# Antibody mutations against Halanaerobium NADH dehydrogenase subunit E

The target is NADH dehydrogenase subunit E from Halanaerobium, or possibly one domain of it: MDEIIICVGSSCHLKGAEKVIEIFKEEKAKNNLDNIKISGSFCQGNCTEGVNIEINGQKIEAVNEENAGKIFKKHLLSDQNE

The starting antibody Fv, numbered sequentially along each chain: VH: QVQLQESGPGLVKPSETLSLTCTVSGFPDDFDLDHWVRQAPGKGLEWLGVIALNGNAAYNTPFTSRLTISVDTSKNQFSLKLSSVTAADTAVYYCARQTISGTYHWGQGTLVTVSS VL: EIVLTQSPDFQSVTPKEKVTITCRASQSVSSGVHWYQQKPDQSPKLLIKHATTLQSGIPSRFSGSGSGTDFTLTINSLEAEDAATYYCQQAYSFPYTFGQGTKLEIK

Predicted structure:
Amino acid sequence: MDEIIICVGSSCHLKGAEKVIEIFKEEKAKNNLDNIKISGSFCQGNCTEGVNIEINGQKIEAVNEENAGKIFKKHLLSDQNE
Amino acid sequence: QVQLQESGPGLVKPSETLSLTCTVSGFPDDFDLDHWVRQAPGKGLEWLGVIALNGNAAYNTPFTSRLTISVDTSKNQFSLKLSSVTAADTAVYYCARQTISGTYHWGQGTLVTVSS
Amino acid sequence: EIVLTQSPDFQSVTPKEKVTITCRASQSVSSGVHWYQQKPDQSPKLLIKHATTLQSGIPSRFSGSGSGTDFTLTINSLEAEDAATYYCQQAYSFPYTFGQGTKLEIK
Repeated sequence: MDEIIICVGSSCHLKGAEKVIEIFKEEKAKNNLDNIKISGSFCQGNCTEGVNIEINGQKIEAVNEENAGKIFKKHLLSDQNE
Repeated sequence: QVQLQESGPGLVKPSETLSLTCTVSGFPDDFDLDHWVRQAPGKGLEWLGVIALNGNAAYNTPFTSRLTISVDTSKNQFSLKLSSVTAADTAVYYCARQTISGTYHWGQGTLVTVSS
Repeated sequence: EIVLTQSPDFQSVTPKEKVTITCRASQSVSSGVHWYQQKPDQSPKLLIKHATTLQSGIPSRFSGSGSGTDFTLTINSLEAEDAATYYCQQAYSFPYTFGQGTKLEIK
């Protein structure tokens, strides 16, 4: 079970958390990835460079509408070169 | 249409634990954040803390040693326990649910009096 | 902790006049300020979220402006039902904090 946790605090809302969530839901559906849970939490701080998320415990900062799809594919669809 | 209702004892003795539950109507969203706020009589609003549906919680600094917020997703409820209360904890306690759009839905509030 | 200071603490206002309430944050909160109206024995009512966004059902005489540290709530033509206490809240960084409140009364 893969897990994506997206910061939905007010500062992350201002940085576009809602659009990031939309993109992740679209990628999950497009790729038929029923084993991915996407949920909200908070980062207890500023999202200065963009939206903060966690994918399987790995923290990723500066997520936005422009890079969310690429981040999804890198962490959840690609071969494990990392 | 989200509606919130606080419940619990209106009178608590000093040194005991204040315990409140917020019952929420409607479906929970995995992106909702649940807050507790209080207001002492004649005073302003004070944010106590927040919990996400996954159980992750954060508390205002003065309350970190005596406040616990918890969530029960099966009952669509979240709860507050404040230990070692004094008269200074007498207040109207509000629960609130923050949606992904940043809108807040507030309960009507419940007065809790700390008195012998 | 981000301190929010409202001004004035209290104002007695003639109907139909313009009212301005200010909220100053001790450090930048971007646009992460909300404005609430609270009448006696009621829960707070969200008027403006994220500094400028008027909530559904709130009369258009209410508006918000500002970013960073200085925020303003404006009531362009005060109505009798606008007598209440008004609070700003920063929801930018934990712990979330409220201003001390501004009580408006009708002359």

All structures and binding changes here come from computed predictions of each variant's interface, and none is measured.

## Heavy L53->V + light F94->I

The modelled interaction gets stronger with this pair. Light F94, in CDR-L3, rests against target F42; isoleucine keeps that contact and also reaches target Q44, so a branched aliphatic side chain may fit this loop better than a ring. Heavy position 53 has no steady contact before or after, although its contribution cannot be separated.

Elsewhere, light H34 replaces the light A91 backbone as a hydrogen-bond partner of target S10, and heavy N56 loses its bond to target S41. Both mutations enter the baseline, the best design so far.

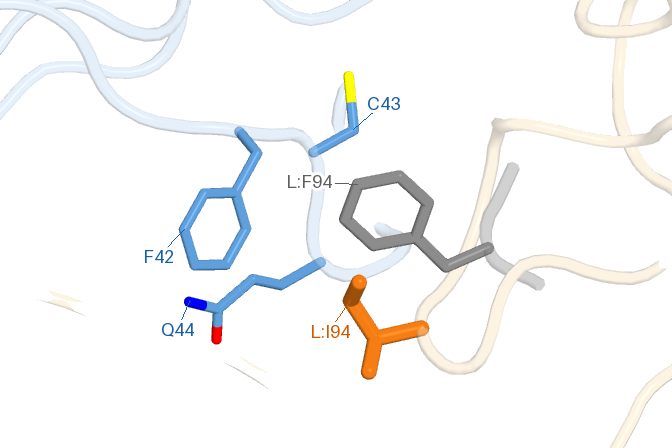
Light F94->I beside target F42, C43 and Q44, with the old side chain gray, the new one orange and target residues blue. These views use one predicted model apiece and draw its polar contacts as dashes; some don't hold up in repeat predictions, and the text doesn't count them.

## Heavy F31->L + heavy Q98->E + light Y92->D + light S93->R

This variant weakens the modelled interaction. Heavy F31, in CDR-H1, spans target V8, helix residues I21 and K25, and the strand from I38 to G40. Leucine reaches only I21 and S39 of that patch. Light D92 gives up the tyrosine's packing against target S11, while heavy 98 and light 93 only graze the target in either form. Lost packing is a plausible cause, but no mutation is isolated, and the baseline stays.

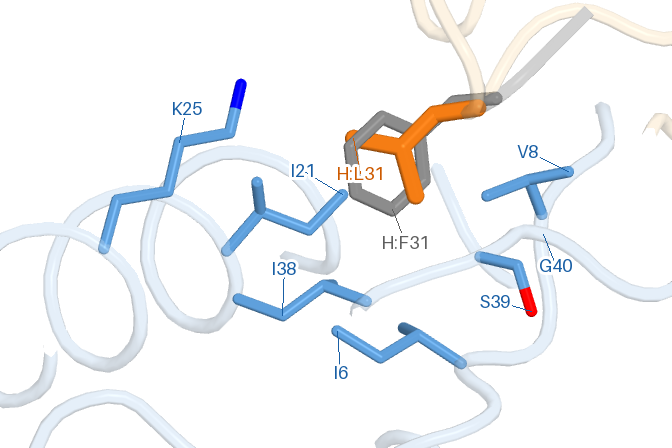
Heavy F31->L among target I6, V8, I21, K25 and I38 to G40.

## Heavy F31->K + heavy S101->Q + heavy G102->T + light H50->L

Here the modelled interaction becomes far weaker. Of the ring's contacts, heavy K31 retains only target I21, and it brings a positive charge close to target K25. Poorer packing combined with repulsion is the likeliest explanation.

Heavy Q101 trades a backbone hydrogen bond to target H13 for a bond to target E18, heavy 102 remains marginal, and light L50 covers the same residues as the histidine. None of these mutations is kept.

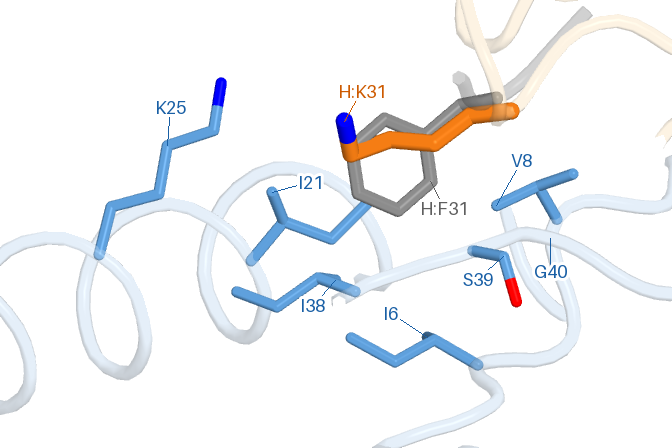
Heavy F31->K with target V8, I21, K25 and I38 to G40.

## Heavy A52->D + heavy A57->T + heavy I100->V + light G32->V

Together these mutations strengthen the modelled interaction. Heavy A52, in CDR-H2, simply lies against target F42, whereas aspartate hydrogen-bonds to target S41 and the F42 backbone. Nearby, heavy N54 gains bonds to target S39 and the G40 backbone, and heavy N56 regains target S41. Short polar side chains appear to suit this strand's hydroxyls and exposed backbone.

Light V32 adds packing against target S10 and S11 where glycine has no steady contact. Heavy V100 loses most of the isoleucine's contact with target H13, E18 and I21, and heavy T57 loses a faint touch on target F42. The gains probably outweigh these losses, and all four mutations join the baseline.

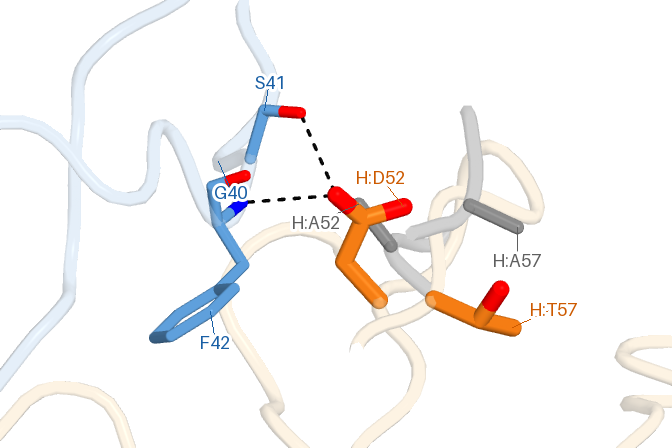
Heavy A52->D + heavy A57->T beside target G40, S41 and F42.

## Heavy F31->L + light V32->A + light Y92->L + light I94->L

The modelled interaction is about unchanged. Heavy L31 again covers only target I21 and S39, light A32 loosens from target S10 and S11, and heavy D52 loses its hydrogen bonds. Light 92 shifts from target N46 to S11, while light L94 keeps target F42.

New packing by heavy L33, N56 and V100 may compensate, though the contacts do not fully explain the tie. Leucine at heavy 31 is evidently tolerable in some combinations. The baseline is retained.

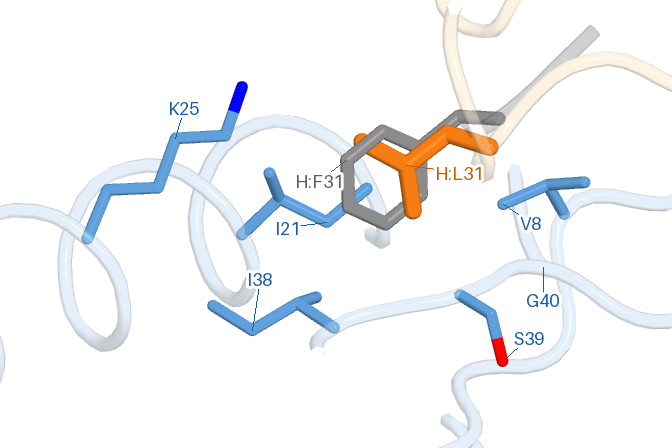
Heavy F31->L facing target V8, I21, K25 and I38 to G40.

## Heavy N54->L + heavy Q98->E

This pair leaves the modelled interaction much as it is. Heavy 54 exchanges hydrogen bonds to target S39 and G40 for nonpolar contact with target I5, possibly an even trade. Heavy E98, in CDR-H3, preserves the glutamine's bond to target S10 and adds one to that residue's backbone. Neither mutation is carried forward.

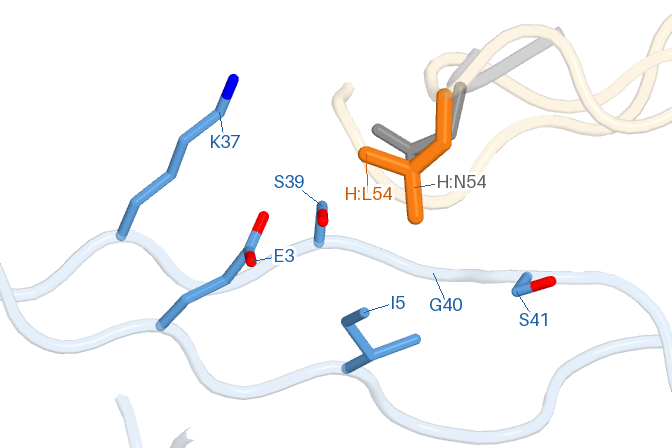
Heavy N54->L near target E3, I5, K37 and S39 to S41.

## Heavy F31->E + heavy Q98->T

A much weaker modelled interaction follows. Heavy E31 forms a salt bridge with target K25, as does heavy D29, but the ring's broad packing shrinks to target I21 alone. The shorter heavy T98 loses the hydrogen bond to target S10, and light H50 loses its bond to the same residue's backbone. Complementary charge seems unable to repay the combined losses, so the baseline stands.

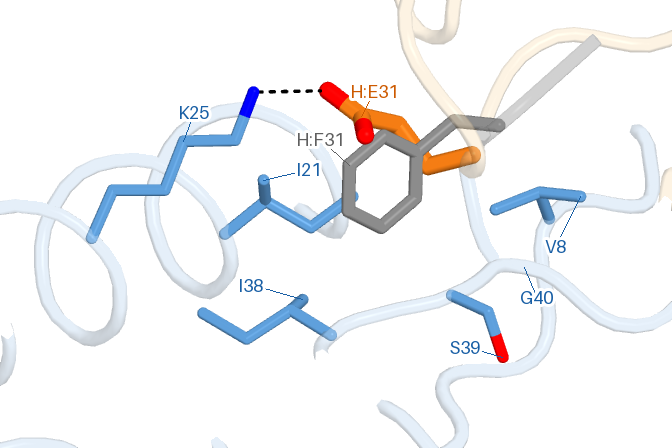
Heavy F31->E among target V8, I21, K25 and I38 to G40.

## Heavy N56->T + heavy A58->P

The modelled interaction holds roughly steady. Heavy T56 gives up the asparagine's hydrogen bond to target S41, while heavy P58 sits against target F42 as alanine does. The lost bond looks dispensable, perhaps because heavy D52 also engages that serine. The baseline does not change.

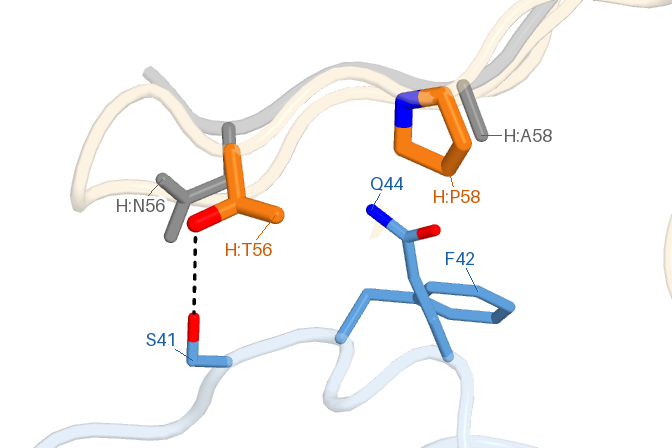
Heavy N56->T + heavy A58->P beside target S41, F42 and Q44.

## Heavy D52->I + light Y92->W

These mutations weaken the modelled interaction sharply. Heavy I52 lies along target G40 to F42, but its side chain cannot make the aspartate's hydrogen bonds. Heavy D30 also loses its hold on target S39 and G40, and heavy N54 its bond to target S39, suggesting that nonpolar bulk unsettles the pairing along this strand. Light W92 contacts target S11 and G45 in place of N46 and may share the cost. The variant is dropped.

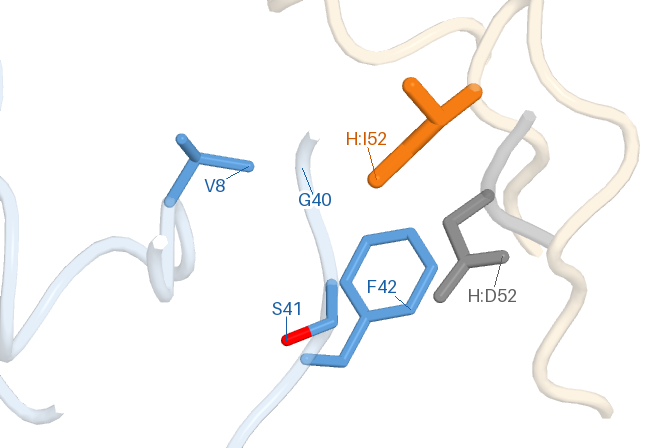
Heavy D52->I with target V8, G40, S41 and F42.

## Heavy V100->K + light S30->D

With this pair, the modelled interaction grows stronger. Light S30, in CDR-L1, only brushes target L14, whereas aspartate forms a salt bridge with target K15. Heavy K100 replaces the valine's faint contacts with packing against target I21 and a backbone hydrogen bond to target H13, although its charge sits near target K25.

Heavy G102 also gains a backbone bond to target H13, and the CDR-H2 hydrogen bonds rearrange. Either mutation could account for the gain, and both pass into the baseline.

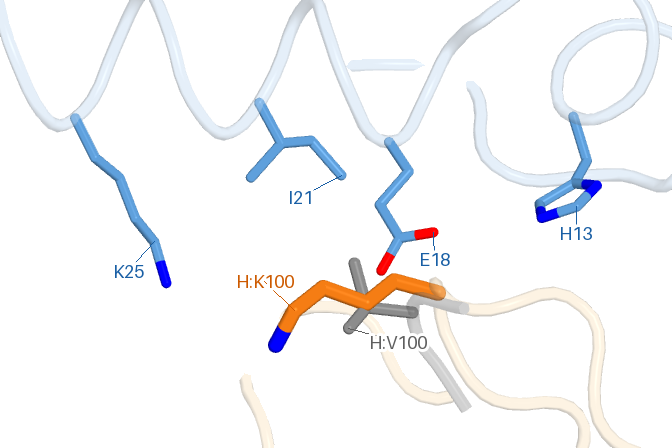
Heavy V100->K near target H13, E18, I21 and K25.

## Heavy K100->V + heavy G102->A

There is no appreciable change in the modelled interaction. Restoring valine at heavy 100 removes the bond to target H13 and the packing against I21, but also the like charge near target K25. Heavy A102 leans on target H13 where glycine makes a backbone bond. The tie suggests that lysine is not essential and that light D30 may supply much of the preceding gain, though the alanine could be compensating. The baseline keeps heavy K100 and G102.

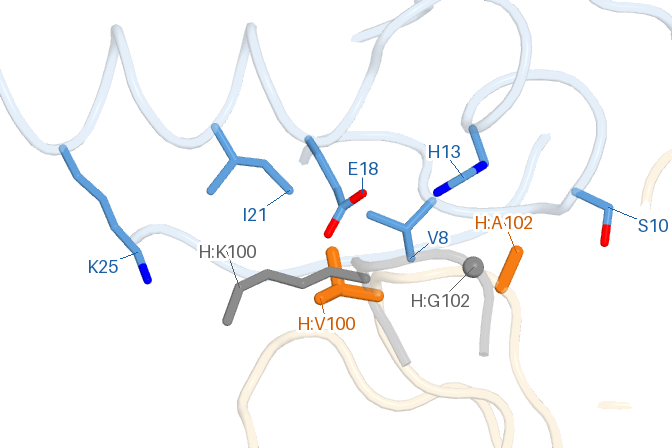
Heavy K100->V + heavy G102->A with target V8, S10, H13, E18, I21 and K25.

## Heavy V50->L + light Y92->E

The modelled interaction stays about level. Heavy L50 meets target F42 just as valine does, so either aliphatic side chain seems to serve. Light E92 loses the tyrosine's contact with target N46 and only skims S11 and G45. Small gains and losses along the target strand may cancel, and the baseline remains.

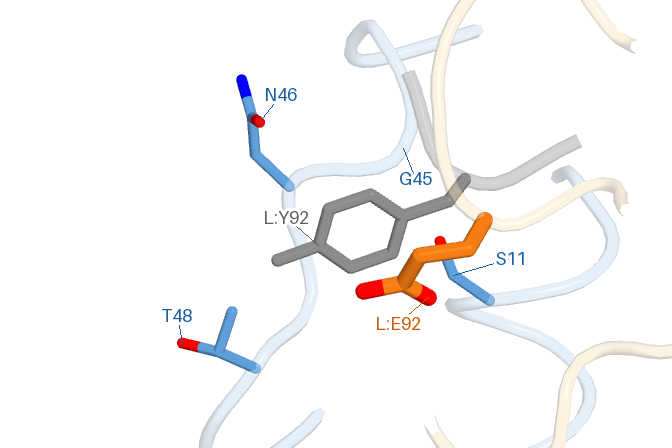
Light Y92->E beside target S11, G45, N46 and T48.

## Heavy N54->T + heavy N56->V

This variant has a far weaker modelled interaction. In the baseline, heavy N54 hydrogen-bonds to target K37 and S39, and heavy N56 lightly touches target S41 and F42. The variant cannot be placed reliably on the target, so its contacts offer no explanation. Each asparagine is replaced without net cost in an earlier variant; losing both, or putting two beta-branched residues in this loop, may be the difficulty. Neither mutation is kept.

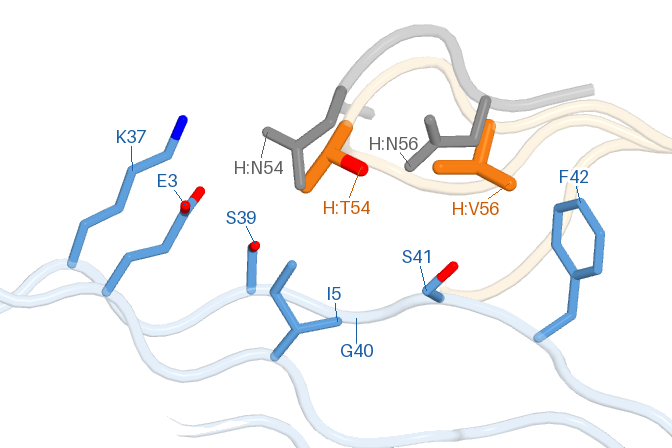
Heavy N54->T + heavy N56->V laid onto the baseline pose, near target K37 and S39 to F42.

## Heavy F31->D + heavy D52->R

The modelled interaction gets much weaker. No trustworthy pose emerges, so only the old contacts can guide interpretation. Aspartate puts a short, charged group where heavy F31 covers target V8, I21 and I38. Arginine puts a long, positive one where heavy D52 fits against target S41 and F42. Either could disrupt the interface, and the baseline stays.

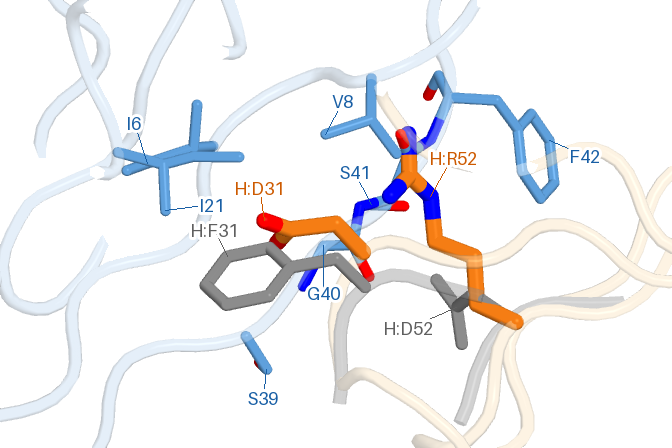
Heavy F31->D + heavy D52->R laid onto the baseline pose, with target I6, V8, I21 and S39 to F42.

## Heavy D52->S + heavy Y104->F

The result is a weaker modelled interaction. Heavy S52 still touches target S41 but loses the hydrogen bond to it and the packing against target F42. Heavy F104 lacks the tyrosine's hydroxyl and no longer bonds to target S10. Heavy N54 and K100 also each lose a bond, and renewed contacts from heavy N56 apparently fall short of replacing them all. The variant is set aside.

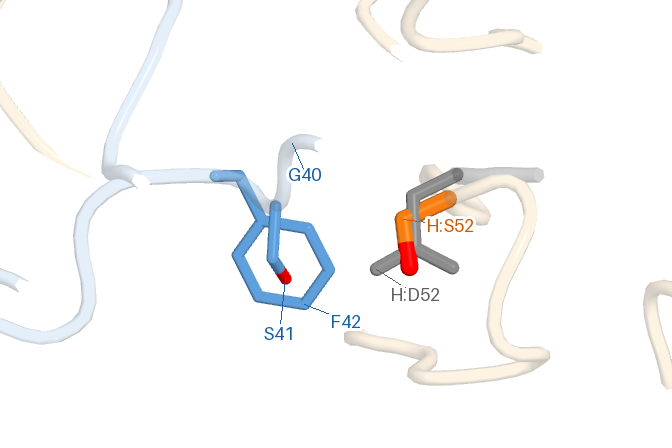
Heavy D52->S beside target G40, S41 and F42.

## Heavy D30->E + heavy L33->G + light H50->N + light Y92->F

These four make the modelled interaction far weaker, and the antibody adopts a different pose. Heavy E30 loses target S39 and G40, while heavy G33 gives up the leucine's packing against target V8, S41 and F42. Light 50 moves from target S10, H13 and L14 to the G40 backbone, and light 92 from target N46 to H13.

The new contacts probably reflect the overall shift more than local preferences. Removing the central leucine is one plausible trigger. The baseline is unchanged.

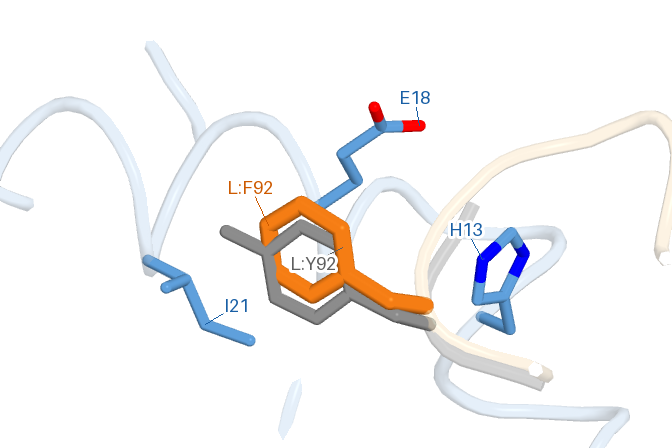
Light Y92->F near target H13, E18 and I21, with the old binder laid onto the new pose.

## Heavy D30->S + light Y92->N

The modelled interaction weakens with this pair. Heavy S30 preserves both the packing against target S39 and the backbone bond with target G40. Light N92 loses target N46, but so do other replacements in variants that tie. The contacts therefore leave this result unexplained, and neither mutation is adopted.

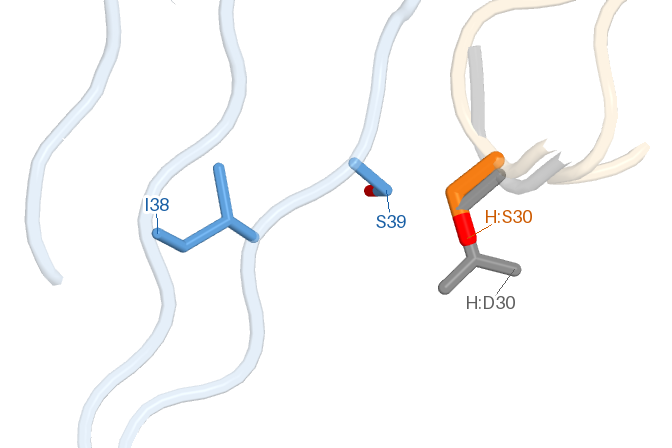
Heavy D30->S beside target I38 and S39.

## The final design and what the target favors

The best design carries heavy A52->D + heavy L53->V + heavy A57->T + heavy I100->K + light S30->D + light G32->V + light F94->I. Its modelled interaction is far stronger than the starting antibody's, and its interface is predicted with confidence.

Final sequence: VH: QVQLQESGPGLVKPSETLSLTCTVSGFPDDFDLDHWVRQAPGKGLEWLGVIDVNGNTAYNTPFTSRLTISVDTSKNQFSLKLSSVTAADTAVYYCARQTKSGTYHWGQGTLVTVSS VL: EIVLTQSPDFQSVTPKEKVTITCRASQSVDSVVHWYQQKPDQSPKLLIKHATTLQSGIPSRFSGSGSGTDFTLTINSLEAEDAATYYCQQAYSIPYTFGQGTKLEIK

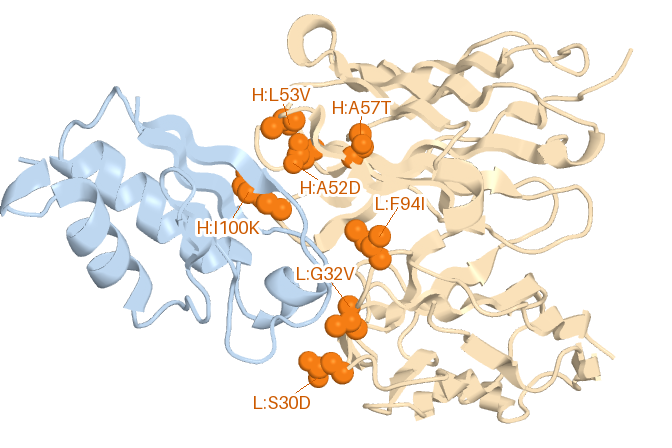
The whole final complex, with the target pale blue, the binder pale orange and side chains that differ from the start as orange spheres.

The predictions favor a large nonpolar side chain at heavy 31, with phenylalanine giving the broadest coverage of target V8, I21 and I38. Along target S39 to F42, they favor backbone pairing from heavy D30 and short hydrogen-bonding side chains, particularly heavy D52, supported by heavy N54. Target F42 suits an aliphatic surround of heavy L33, V50 and A58 and light I94.

Around target S10, the preferred arrangement combines hydrogen bonds from heavy Q98 and Y104 and light H34 and H50 with packing from light V32. The backbone of heavy 100 to 102 holds target H13, and an acidic light 30 pairs with target K15. Heavy 50, 58 and 100 appear to allow some variation.

The predictions disfavor variants that put either charge at heavy 31, replace heavy D52, strip the side chain from heavy 33, or combine heavy T54 with V56. Variants that remove a heavy-chain hydrogen bond to target S10 also fare worse. Because every variant combines mutations, these position-level preferences remain inferences.